# Swaps in a minibinder against a PqqD family protein

The target is the PqqD family protein of the HPr-rel-A system from Neptunomonas qingdaonensis.

Target sequence: MCLINMVDDSSSVFYSSVINMSTALVSIFDDMAVVHEPECDKVRVLSKSVVTVLDYLNRGNKAEDQMLELIGKYCLSLSVHEKNQDESKAYLQHLIEQGIIKKLHDSL

Starting binder: MSEEERLREKYLKLAERIVNWIEEDLKKRGKRFVDGAKEELIQEIADAHFATRGNPIKTFPLKVEPV

A model of the two together, with the target as the first chain:
């Protein structure tokens, strides 16, 4: 039985990797990264920074503030104290649009 | 040779190494690239990295067939 706790309201947004990094084949040469999922006839061409973020997601789903921090740090080289998260939000949306990261809704 | 041309050559060589690695995995799984697909993929990977200055986010199909 799926019982949703009231503390898991819609304001609790989490993100996960579309790619199962535990089973994916990752090839990195210099600054070029390629991710191949053996049972999927696709290859994903990514930066090393995005691969790093996906590895963190493989360790557990992340809340939005955690996602923005990871993206800011690894993909945009932002310091922890920088408050301009508009770039990080845009980058996160881009990763979602490209089918690399998916947004999870607690109600499901 | 310009810096741009040097970078394009670098990405082509790296893409070729990566696609050869993918091809070895495909062989283990009883698959091969359809004619022309390997060379096309190499170029697409290199172009994606060059166009984005090493920051690509792209997904390409592997055009393969059973061996």
């Amino acid at each position: 039985m799926c019982l949703i706790n009231m503390v898991d309201d819609s304001s609790s947004v989490f993100y996960s990797s579309v790619i199962n990094m535990s089973t994916a084949l990752v090839s990195i040469f210099d600054d070029m990264a390629v991710v191949h999922e053996p049972e999927c006839d696709k290859v994903r061409v990514l930066s090393k920074s995005v691969v790093t973020v996906l590895d963190y997601l493989n360790r557990g789903n992340k809340a939005e503030d955690q996602m923005l921090e990871l993206i800011g740090k690894y993909c945009l080289s932002l310091s922890v104290h920088e408050k301009n998260q508009d770039e990080s939000k845009a980058y996160l949306q881009h990763l979602i649009e490209q089918g690399i990261i998916k947004k999870l809704h607690d109600s499901l | 040779m310009s810096e741009e041309e040097r970078l394009r050559e670098k990405y082509l060589k790296l893409a070729e190494r990566i696609v050869n690695w993918i091809e070895e995995d495909l062989k283990k799984r009883g698959k091969r690239f359809v004619d022309g697909a390997k060379e096309e993929l190499i170029q697409e990977i290199a172009d994606a990295h060059f166009a984005t200055r090493g920051n690509p986010i792209k997904t390409f199909p592997l055009k393969v067939e059973p061996v």

All structures and outcomes here are computed predictions, not measurements, and real binding may differ.

Round 1. The starting binder, our first template, takes K31M and I45E. K31 forms a salt bridge with target D41, and I45, in helix 2, rests against target V45. The pair is expected to reduce affinity greatly, and no reliable complex emerges. Losing the salt bridge or placing a charge beside a hydrophobic patch could each be responsible.

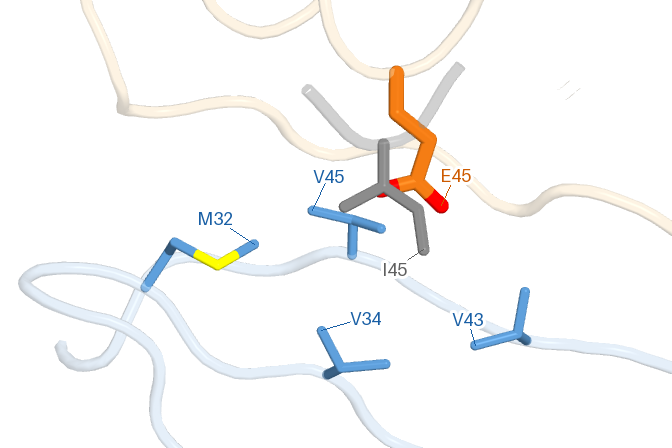
Binder swap I45E near target M32, V34, V43 and V45, with the old side chain gray, the new one orange and target residues blue. In every panel, a dashed line is a polar contact in that particular model; only those that persist from model to model count as bonds in the text.

Round 2. P56L changes a binder loop proline that touches target V45, L46 and S47 and shares a backbone hydrogen bond with S47. The swap is computed to be favorable and enters the template. Leucine keeps the V45 contact and the backbone bond, while binder L14 now reaches target D30. Freedom from proline's ring may let the loop settle more comfortably.

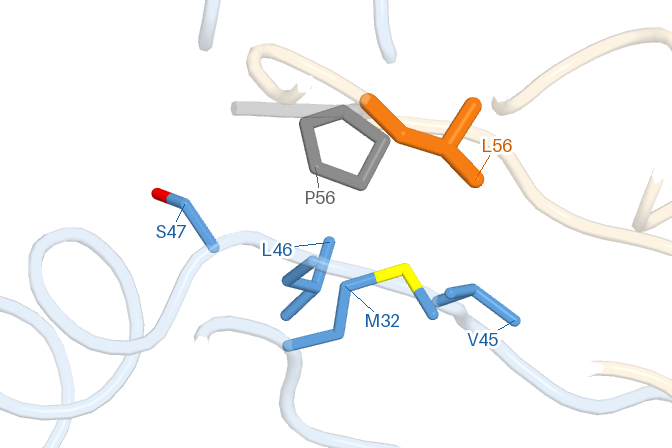
Binder swap P56L with target M32, V45, L46 and S47.

Round 3. T59R replaces a threonine in binder strand 2 that lies against target K42 and R44 and hydrogen-bonds to R44. This is a far poorer predicted binder, with no dependable placement on the target. A long side chain probably fits badly where compact, strand-favoring threonine sits.

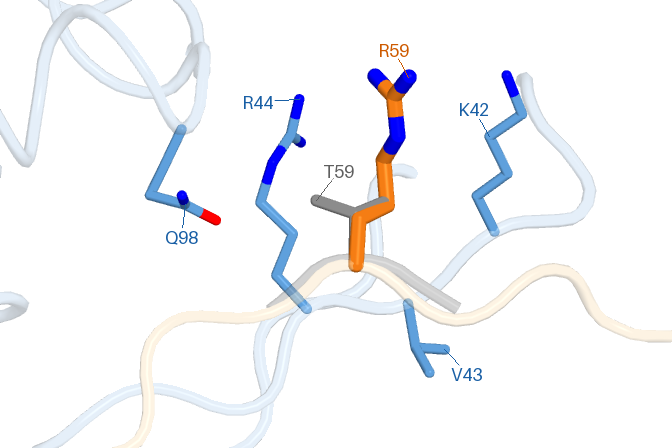
Binder swap T59R with target K42, V43, R44 and Q98.

Round 4. W21G and T59H come together. W21, in binder helix 1, covers target L25, V26, S27, F29 and V34, while T59 meets target K42 and R44. A large reduction in affinity is expected. The bound arrangement becomes uncertain. Glycine removes a broad hydrophobic surface and may loosen the helix, and histidine adds bulk to the strand, but their effects cannot be separated.

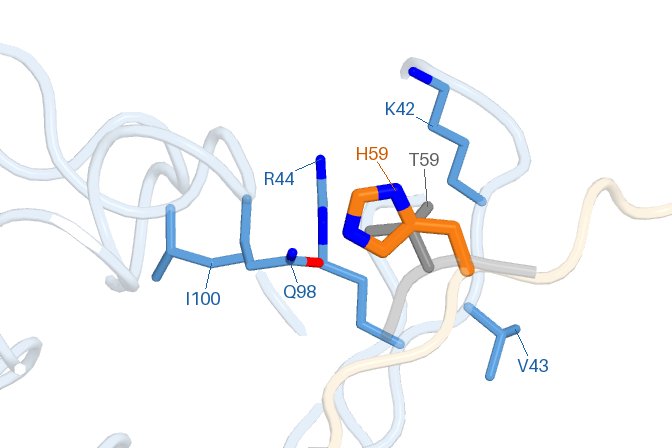
Binder swap T59H with target K42, R44, Q98 and I100.

Round 5. The swaps are I22L, at a helix 1 residue touching target V43, and P61H, at a strand 2 residue grazing target D41 and K42. Together they are expected to enhance affinity, and both join the template. L22 touches target H36 as well as V43, while H61 only brushes D41. Binder I57 gives up target Q98 but gains a backbone hydrogen bond to H94, and binder K58 and T59 pick up Q98. Either better helix packing or a more regular strand without proline could explain the gain.

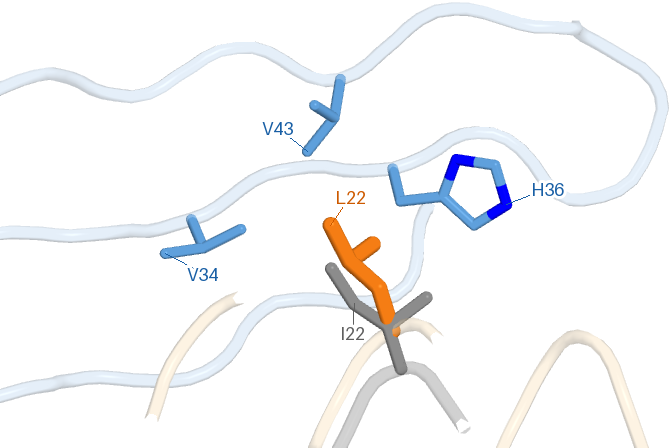
Binder swap I22L with target V34, H36 and V43.

Round 6. K58F alters a strand 2 lysine that pairs its backbone with target V45 and leans on Q98. Predicted affinity is essentially unchanged, so the template keeps lysine. Phenylalanine preserves the backbone bond without the Q98 contact, suggesting that the main chain matters most here.

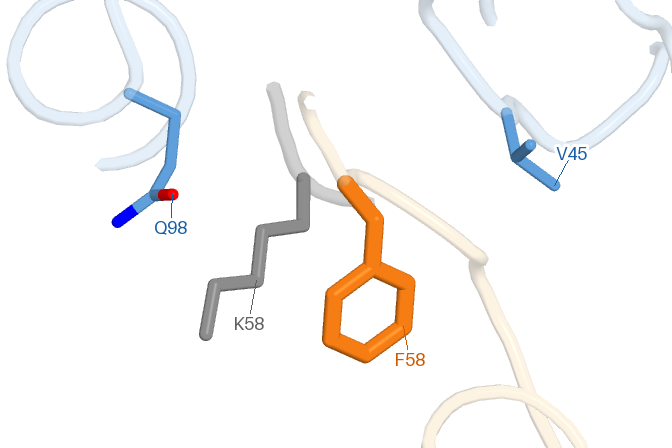
Binder swap K58F with target V45 and Q98.

Round 7. K58P replaces the same lysine, the partner of target V45 and Q98. The swap is computed to be strongly unfavorable. Proline touches V45 and retains a backbone bond to it, but binder L56 loses target V45, and binder I57 loses its Y91 contact and H94 bond on the target. Proline is rigid and has no amide hydrogen, so it likely distorts the strand's start and the preceding loop.

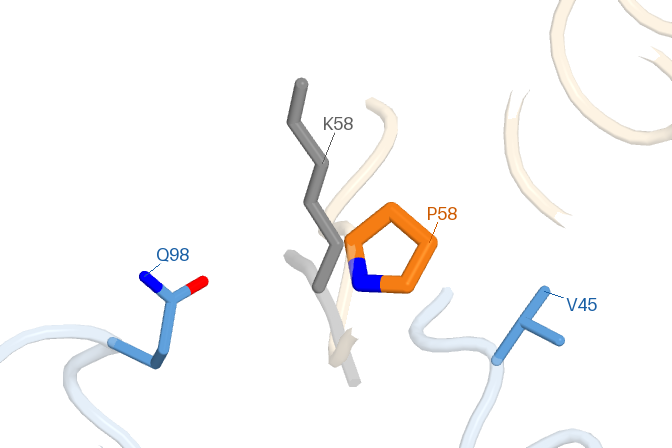
Binder swap K58P with target V45 and Q98.

Round 8. L62N changes a strand 2 leucine that nestles against target D41, K42 and V43, its backbone bonded to that of D41. The result is a much poorer predicted binder. Asparagine makes no lasting target contact, and a salt bridge between binder R17 and target D30 also disappears. Leucine's hydrophobic bulk seems to pin down this end of the strand.

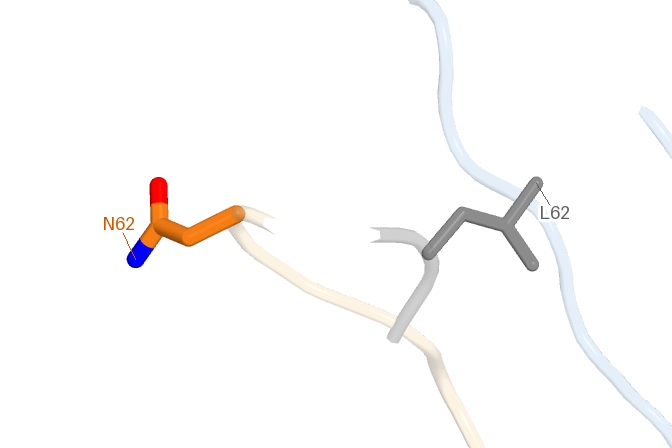
Binder swap L62N, with the old binder superimposed on the new pose.

Round 9. L62E puts an acid in place of that leucine beside target D41, K42 and V43. It is expected to reduce affinity sharply. No trustworthy complex is predicted. As with asparagine, the likely cause is loss of the hydrophobic anchor, perhaps compounded by repulsion from D41.

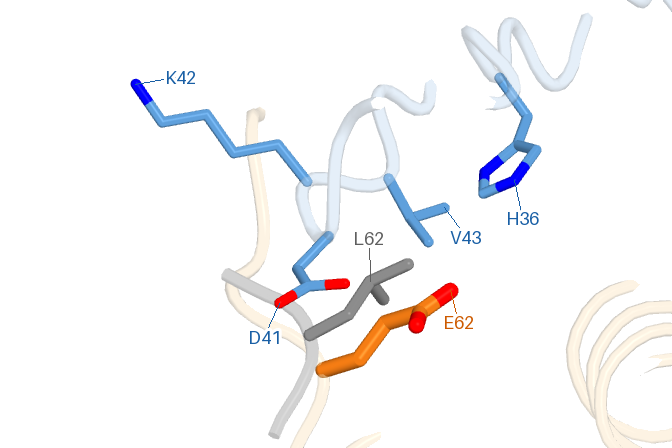
Binder swap L62E with target H36, D41, K42 and V43.

Round 10. I45M lengthens a helix 2 side chain that only skims target V45 in the current template. The swap is computed to be neutral and is not kept. Methionine meets V45 more fully, but other contacts shift both ways: binder V64 gains target D41, while binder D25 and I57 lose target L25 and L46, respectively. Closer packing here apparently adds little.

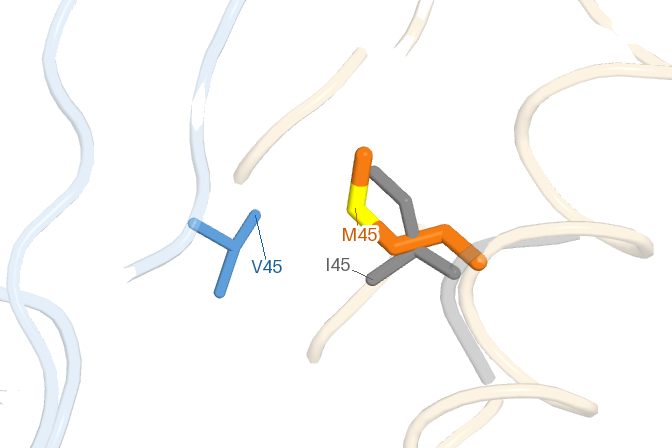
Binder swap I45M with target V45.

Round 11. L56I exchanges the loop leucine resting on target V45 for its isomer. Expected affinity stays about level, and leucine remains. Isoleucine touches target M32, V45 and L46 and makes a backbone bond with S47, while binder I57 loses its contact with target L46 and its bond to H94. The gains and losses may cancel.

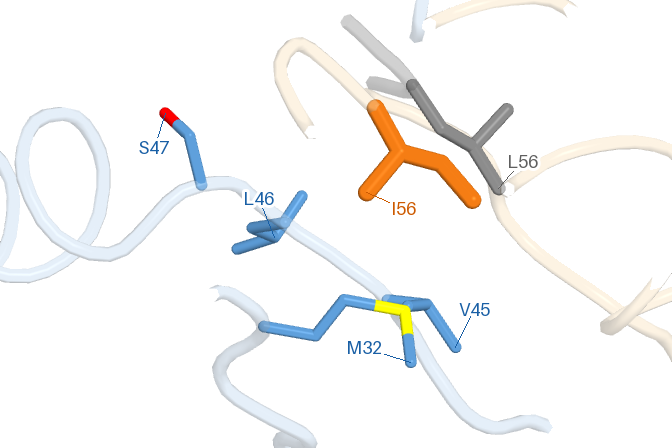
Binder swap L56I with target M32, V45, L46 and S47.

Round 12. T59Y replaces the threonine that now hydrogen-bonds with target Q98, through both side chain and backbone, besides engaging K42 and R44. The computed effect is highly unfavorable. Tyrosine keeps the K42 and R44 interactions but neither Q98 bond, and binder helix 1 loses contacts with target H36 and L25. The ring probably carries its hydroxyl too far out to stand in for threonine's.

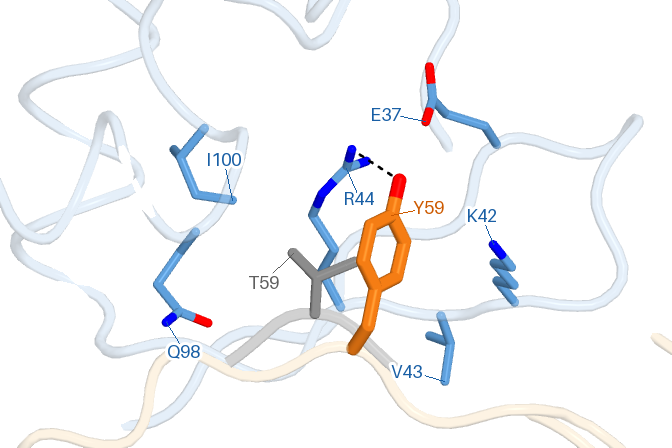
Binder swap T59Y with target E37, K42, R44, Q98 and I100.

Round 13. I45V shortens the binder isoleucine at the fringe of target V45. The variant is neither a better nor a poorer predicted binder, and the template stands. The new valine has no consistent target contact, so direct packing from this position appears dispensable.

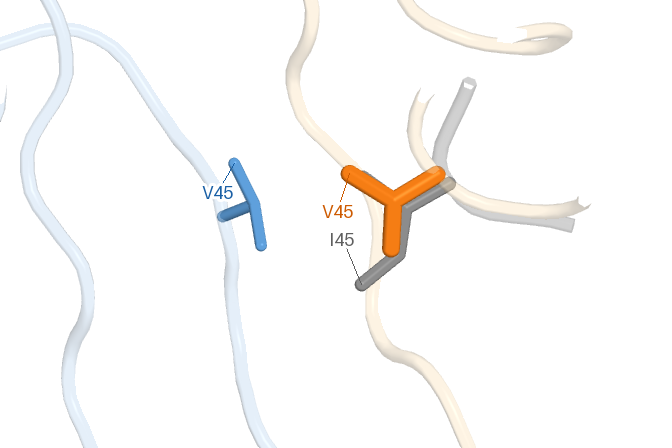
Binder swap I45V with target V45.

Round 14. R17D is paired with F60A. In helix 1, R17 touches target F29 and forms a salt bridge with D30. In strand 2, F60 lies on target V45 and pairs its backbone with V43. The combination is expected to reduce affinity and is dropped. D17 keeps F29 but loses the bridge, and A60 keeps only the backbone bond. Binder K10 takes over target D30 and binder I45 closes on target V45, apparently without making up the loss. Either swap could be responsible.

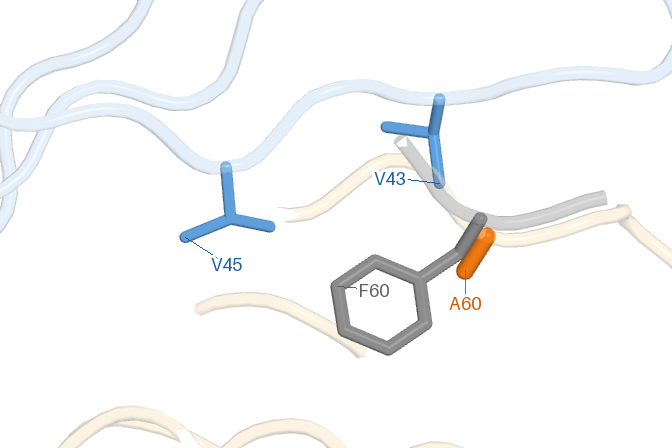
Binder swap F60A with target V43 and V45.

Round 15. T59E introduces a negative charge where threonine meets target K42, R44 and Q98. This gives a far poorer predicted binder. Glutamate forms salt bridges with both K42 and R44, yet the Q98 bonds vanish, as does the bond from binder I57 to target H94. With basic, aromatic and acidic replacements all faring badly, threonine's size and hydrogen-bond geometry seem to count for more than complementary charge.

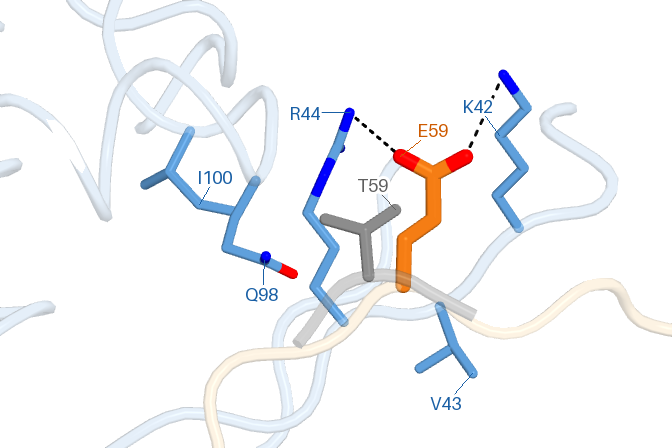
Binder swap T59E with target K42, R44, Q98 and I100.

Round 16. I57D changes a loop isoleucine that sits among target L46, Y91, H94 and L95, with a backbone bond to H94. The swap is expected to enhance affinity and goes into the template. Aspartate keeps the H94 bond and adds hydrogen bonds to target Y91 and to both the side chain and backbone of S47. Binder N55 and L56 also gain target S47 and M32, respectively. A short carboxylate seems to satisfy these polar groups well enough to outweigh the lost hydrophobic packing.

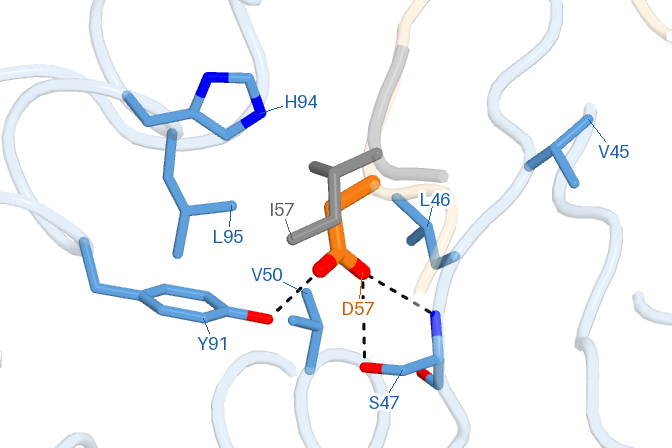
Binder swap I57D with target L46, S47, Y91, H94 and L95.

Round 17. L14Q replaces a helix 1 leucine touching target F29, D30 and M32. Little change in affinity is expected, and the template retains leucine. Glutamine keeps M32 and hydrogen-bonds to D30, which may offset its loss of F29.

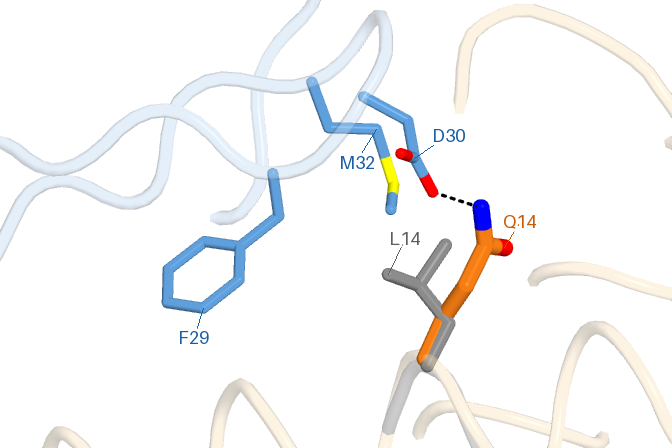
Binder swap L14Q with target F29, D30 and M32.

The best design is the template from round 16, carrying I22L, P56L, I57D and P61H. It is a far better predicted binder than the starting design, and its interface is modelled with confidence.

Final binder: MSEEERLREKYLKLAERIVNWLEEDLKKRGKRFVDGAKEELIQEIADAHFATRGNLDKTFHLKVEPV

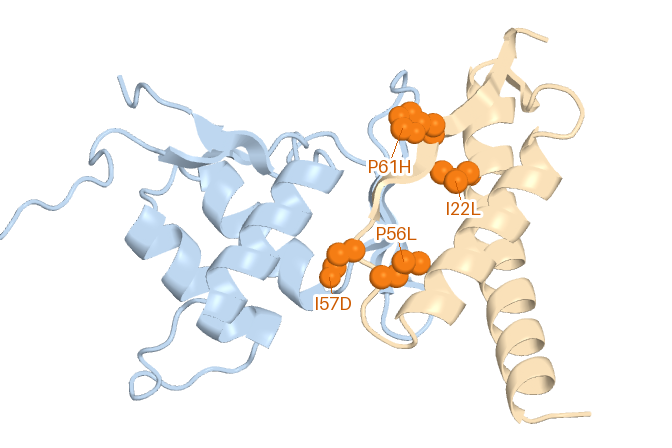
The final complex, with the target pale blue, the binder pale orange and side chains that differ from the start as orange spheres.

Against this target, the predictions favor a strand whose backbone at binder positions 58, 60 and 62 pairs with target V45, V43 and D41. They favor threonine at 59, linking target R44 and Q98, and leucine as a hydrophobic anchor at 62, while 58 accepts lysine or phenylalanine. In the preceding loop, they prefer leucine or isoleucine at 56, against target V45, and aspartate at 57, bonding to target S47 and Y91.

Binder helix 1 supplies the other main surface, with L14, I18, W21 and L22 covering the target patch around L25, F29, V34 and H36. Binder L22 and H61 are supported only as a pair. Position 14 tolerates glutamine, and binder position 45 tolerates methionine or valine.

The predictions disfavor proline at 58, larger residues at 59 even when they add salt bridges, and polar or acidic residues at 62. They also lean toward keeping binder R17, W21, K31 and F60 and avoiding an acid at 45, though that evidence comes only from paired swaps.